Side-chain replacements in a minibinder against a Phytophthora lectin domain

A proline lodged in a strand, where its ring is an uncommon sight, is the most distinctive residue of this site on a jacalin-type lectin domain-containing protein from Phytophthora.

Target sequence: MKFFFQALALSATMTHGVAALDDGVLLSEAFGGPHGTKYSDVDLVVPGQTVQSIMIRSGERVNGVGLDITDTSGMPTILYHGGRGGTLKTLELGPDERITGVEAHWGEKGDHTRIKFIKFVTNNNKTVSGGRPTKNIGKDSAPKGYQLGGFYGTCGKELDSVGLVWARIKADGDDDDDDDDDDDDDDDEDYTSDASVSDSDSSSGQAASTY

The starting design is a helical minibinder of 67 residues: MKKIIRGLLLAQKKALYAGNEKLGKAIMKFSLKFIKAARKNGYLTEKEYQELKHKFIVMFEYQRPDN

All structures and outcomes here are computed rather than measured, so each statement about binding is a prediction drawn from a modeled interface. Each round makes replacements in the baseline, the best binder so far, and is judged against it.

Round 1. The binder is modified through E61→Y in helix 3, and its predicted affinity falls. An acid gives way to an aromatic ring, but neither version can be placed reliably on the target, so contacts cannot explain the drop. The starting design remains the baseline.

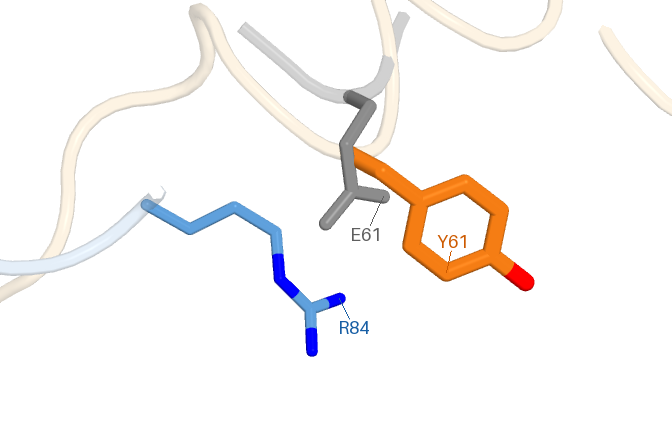
E61→Y is shown with target R84, with the old side chain gray, the new one orange and the target residue blue. These views use one predicted model apiece and draw its polar contacts as dashes; the discussion ignores those that don't recur across predictions.

Round 2. If the binder takes on Q63→N in helix 3, its engagement is expected to weaken. The amide survives on a side chain one carbon shorter. With both placements uncertain, the cause is unclear, and the replacement is dropped.

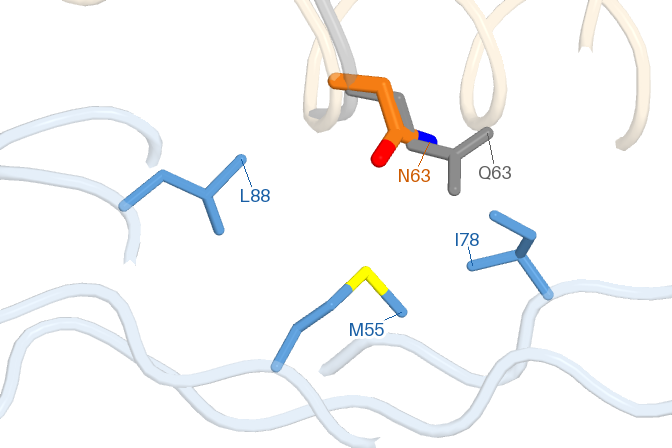
Q63→N is shown with target M55, I78 and L88, the old binder laid onto the new pose.

Round 3. For L9→H in helix 1 with V58→I in helix 3, predicted affinity is lower. One adds polarity and the other bulk, but there is no dependable model of the complex to tell their effects apart. Neither is kept.

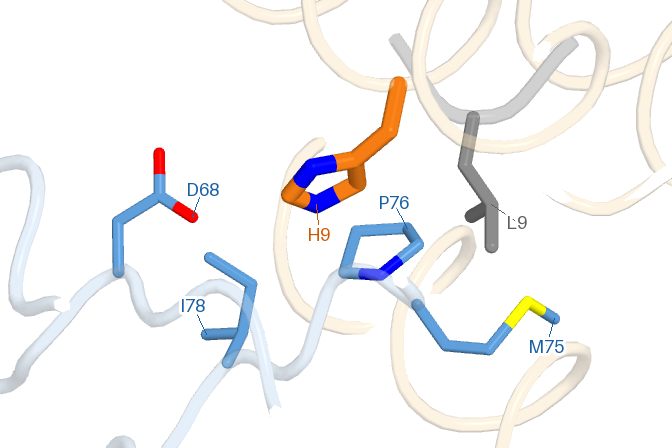
L9→H is shown with target D68, M75, P76 and I78.

Round 4. The change is R6→I in helix 1, and predicted affinity rises sharply. With arginine the binder has no well-defined position, whereas with isoleucine it settles, resting I6 against target G74 and M75. A glycine and a methionine plausibly suit a compact nonpolar neighbor better than a long, charged one. This variant becomes the baseline.

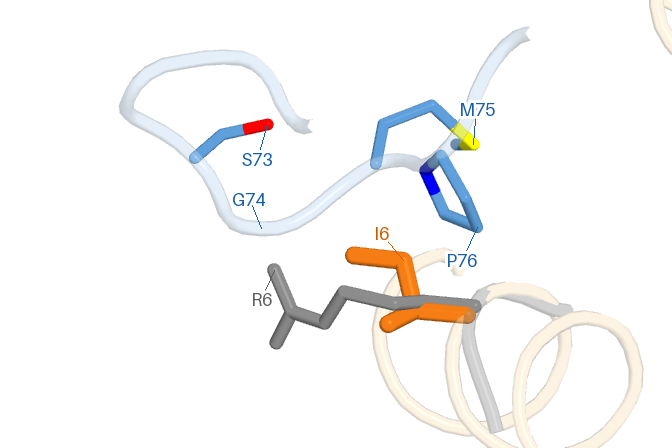
R6→I is shown with target S73, G74, M75 and P76.

Round 5. If helix 1 takes on L9→V and Y17→N, engagement is predicted to be severely impaired. V9 still meets target P76, but N17 keeps neither the tyrosine's hydrogen bonds to target S53 and D68 nor its contact with target E92. The binder shifts, and its Q63 leaves target I78. Either shortened side chain could be responsible, and the baseline stands.

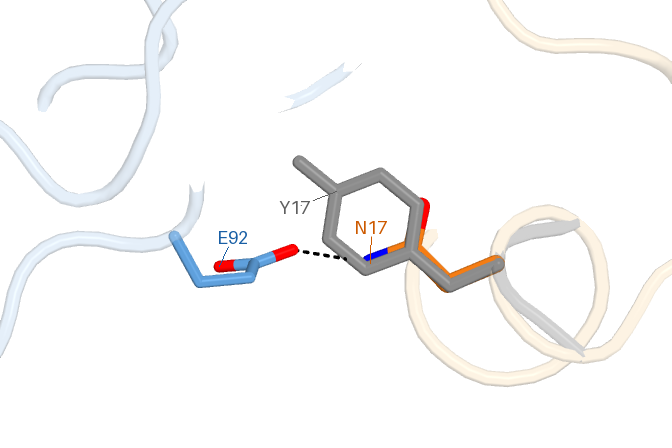
Y17→N is shown with target E92, the old binder laid onto the new pose.

Round 6. For L9→F with D66→N, predicted affinity is far lower. In the baseline, L9 lies against target P76, while the loop residue D66 forms a salt bridge with target R57, touches target T87 and L88, and hydrogen-bonds to the latter's backbone. The variant has no clear placement and is set aside. Crowding by the ring, loss of the charge, or both may be at work.

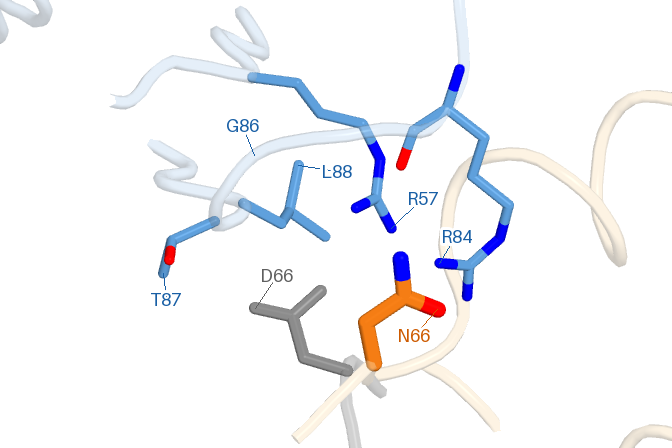
D66→N is shown with target R57, R84, T87 and L88, the variant laid onto the baseline's pose.

Round 7. Helix 3 is modified through K55→H, and predicted affinity falls steeply. Lysine lies along target M75 and hydrogen-bonds to target T77, while the histidine variant cannot be positioned with confidence. A short ring probably cannot do the work of a flexible stem with a polar tip. K55 stays.

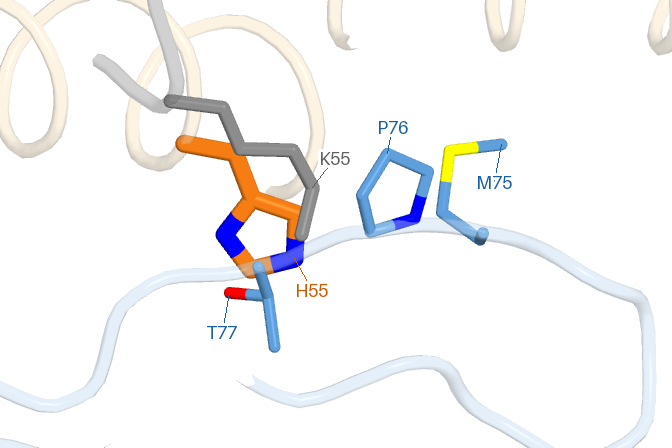
K55→H is shown with target M75, P76 and T77.

Round 8. Given K13→N and K55→Y, the binder is expected to engage far more weakly. The baseline's K13, in helix 1, forms a salt bridge with target D68, and its K55 meets target M75 and T77. Without these lysines the binding geometry becomes uncertain, though neither loss can be singled out. The baseline is unchanged.

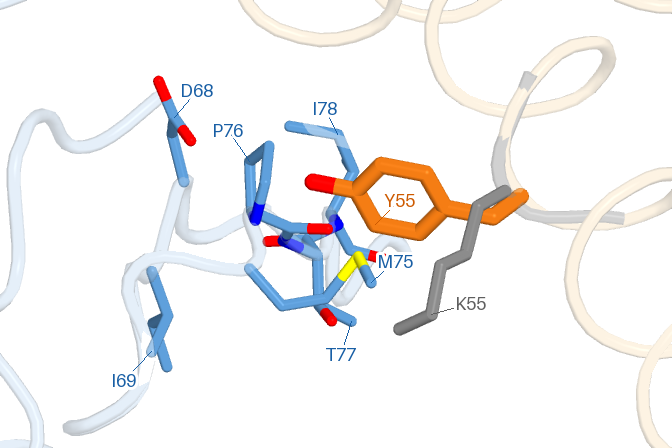
K55→Y is shown with target M75, P76, T77 and I78, the variant laid onto the baseline's pose.

Round 9. For K13→N with D66→M, predicted affinity is reduced. The salt bridge to target D68 becomes a hydrogen bond, and M66 only grazes target R57, giving up the aspartate's other contacts. As the binder moves, its Y62 gains target I78, while its V58 loses that residue and its K2 leaves target M75, among other changes. The new contacts apparently fail to repay what is lost, and both replacements are dropped.

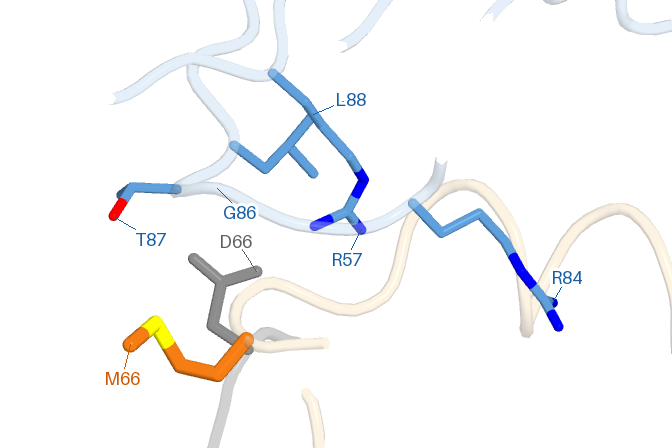
D66→M is shown with target R57, R84, T87 and L88.

Round 10. The change is M59→V in helix 3, and predicted affinity drops sharply. Methionine spans target P76 and I78, whereas valine leaves the binder without a reliable position. Valine may be too short to cover this nonpolar patch, and it is also less comfortable in a helix. M59 is retained.

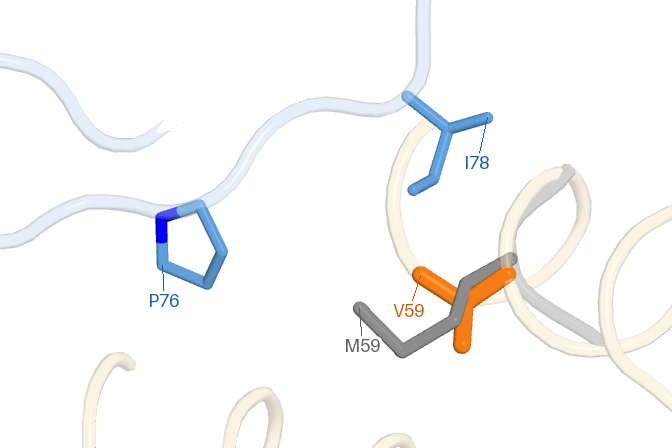
M59→V is shown with target P76 and I78, the variant laid onto the baseline's pose.

Round 11. If the binder takes on I6→P, its modeled engagement is greatly impaired. Isoleucine covers target G74 and M75, but no trustworthy arrangement emerges with proline. Lacking a backbone amide hydrogen, proline probably distorts helix 1 as well as removing that packing. I6 stays.

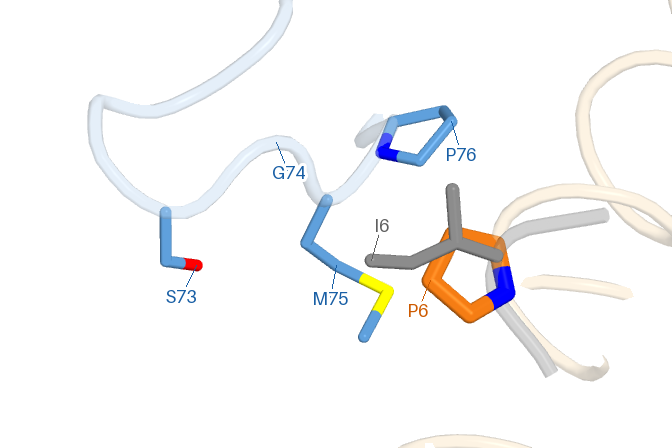
I6→P is shown with target S73, G74, M75 and P76.

Round 12. For K2→L with K13→H, both in helix 1, predicted affinity is much lower. K2 hydrogen-bonds to target S73 and leans on target M75, while K13 pairs with target D68. Leucine has no polar tip and histidine is mostly neutral, so either could explain why the variant's placement is unresolved. Neither is carried forward.

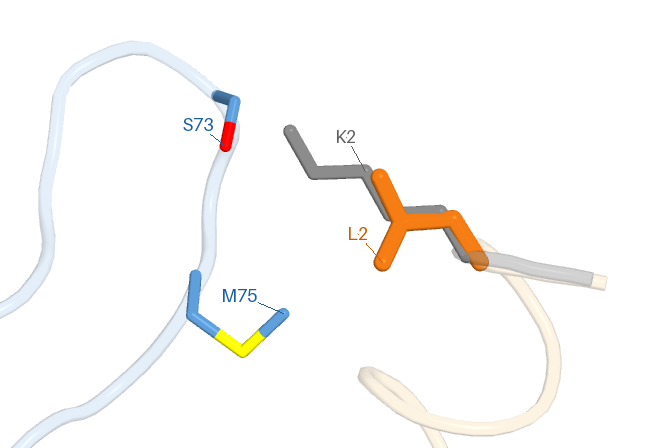
K2→L is shown with target S73 and M75, the variant laid onto the baseline's pose.

Round 13. The binder is modified through Y17→K, and its predicted affinity rises. Tyrosine hydrogen-bonds to target S53 and D68 and rests against target E92. Lysine, with a shift of the binder, forms salt bridges to both of those acids. A positive charge seems to suit this acidic corner better than a neutral hydroxyl, and K17 joins I6 in the baseline.

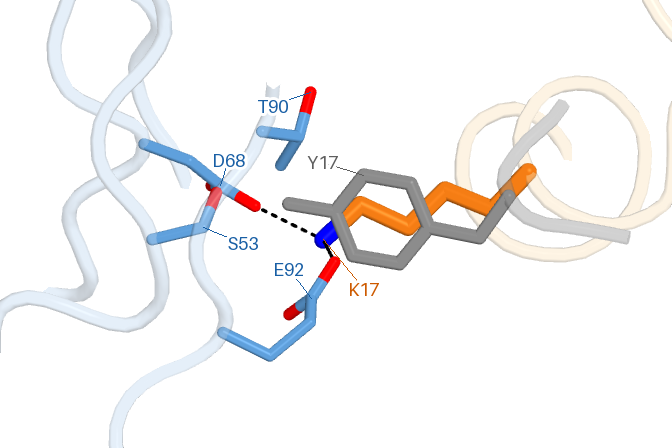
Y17→K is shown with target S53, D68, T90 and E92.

Round 14. Given D66→W, engagement is expected to weaken. Aspartate holds target R57 by a salt bridge and the backbone of target L88 by a hydrogen bond, but tryptophan finds no lasting partner. The binder shifts, so that its R64 backbone bonds to target R57 and its Q63 leaves target I78. Bulk appears to be a poor substitute for charge here, and D66 stays.

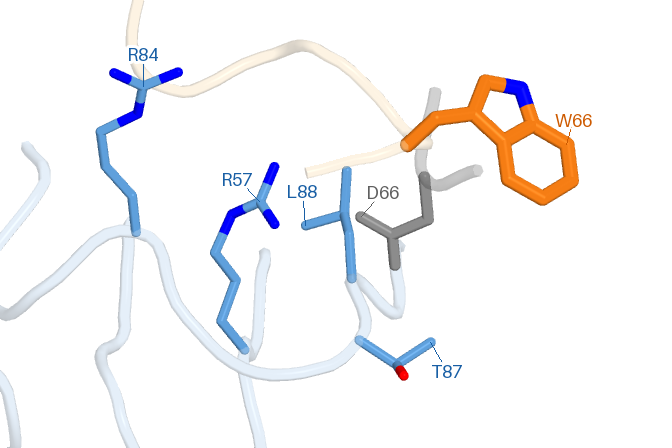
D66→W is shown with target R57, R84, T87 and L88.

Round 15. For M59→K, predicted affinity is severely compromised. The packing against target P76 and I78 gives way to an ill-defined complex. Lysine has the reach that valine lacks, so length alone seems insufficient, probably because a charge is costly to bury on this patch. The baseline keeps M59.

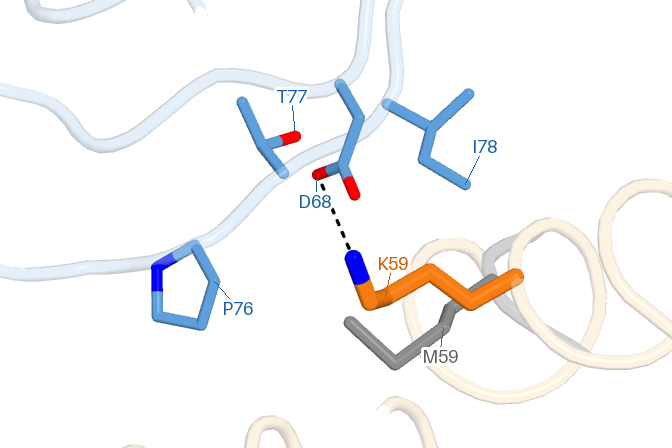
M59→K is shown with target D68, P76, T77 and I78.

Round 16. The change is L9→V alone, and predicted affinity falls steeply. Both side chains touch target P76, but with valine the binder shifts and its K2 loses target M75. The shorter residue may keep its contact only by pulling the helix out of position. L9 stays, and its replacement may also account for some of the loss in round 5.

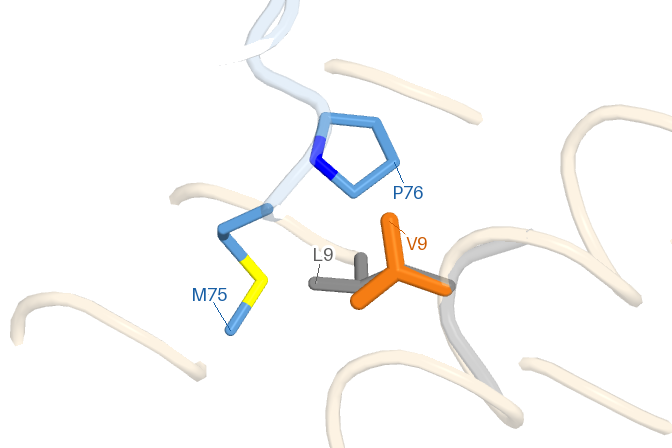
L9→V is shown with target M75 and P76, the old binder laid onto the new pose.

Round 17. If helix 3 takes on Y62→V and Q63→L, engagement is predicted to be enhanced. Y62 lies against target Y80 and R84, whereas V62 nestles among target M55, I78 and Y80. L63 meets target I78, as the glutamine does. A better nonpolar fit plausibly outweighs the lost packing and salt bridge between binder E61 and target R84. The credit belongs to the pair, and both enter the baseline.

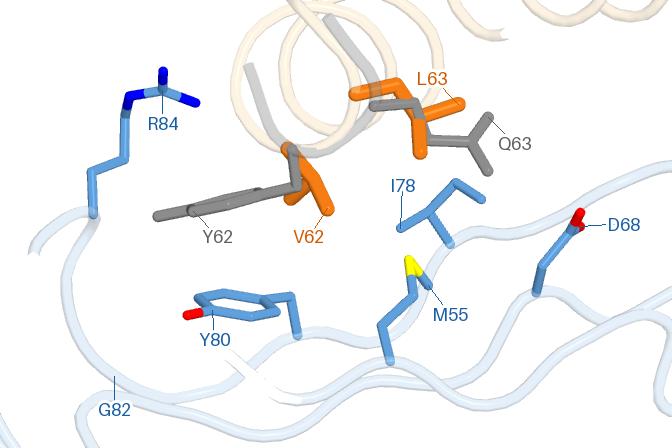
Y62→V and Q63→L are shown with target M55, I78, Y80 and R84.

Round 18. For K13→E, predicted affinity is lower. Lysine touches target D68 and forms a salt bridge with it, while glutamate brings a negative charge up to that same acid. Attraction presumably turns to repulsion, and K13 is kept.

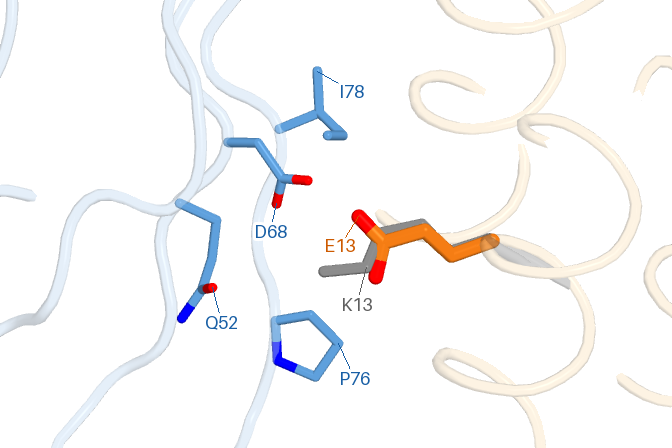
K13→E is shown with target Q52, D68, P76 and I78.

The best design overall is that of round 17, which carries R6→I, Y17→K, Y62→V and Q63→L and is predicted to bind far better than the start, with a confidently modeled interface.

Final sequence: MKKIIIGLLLAQKKALKAGNEKLGKAIMKFSLKFIKAARKNGYLTEKEYQELKHKFIVMFEVLRPDN

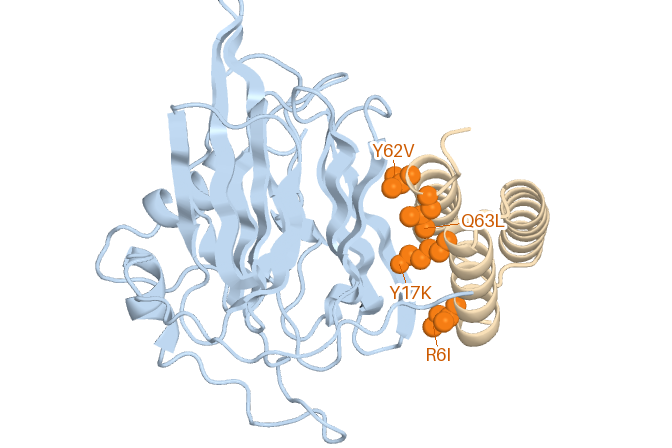
The whole final complex is shown with the target pale blue, the binder pale orange and the side chains that differ from the start as orange spheres.

The predictions favor a binder that covers the target's nonpolar stretch at M75, P76 and I78 with well-fitted nonpolar side chains. In helix 1 this means isoleucine at 6 and leucine at 9, accompanied by L10. In helix 3 it means methionine at 59, accompanied by L52 and V58, with the pair V62 and L63 carrying the packing toward target M55 and Y80.

Around that center, the predictions favor long polar side chains and complementary charges. Binder lysines at 13 and 17 face target D68, and K17 also reaches target E92. Binder D66 faces target R57 and R84. Binder K55 lays its stem on target M75 while bonding to target T77, and binder K2 does likewise with target M75 and S73, although it is never varied alone.

The models disfavor arginine or proline at binder position 6, shortening to valine at 9 or 59, lysine at 59, histidine at 55, an acid at 13, and neutral bulk at 66. What they reward on this target is a close nonpolar fit in the middle, with the binder's charges placed where opposite charges await them.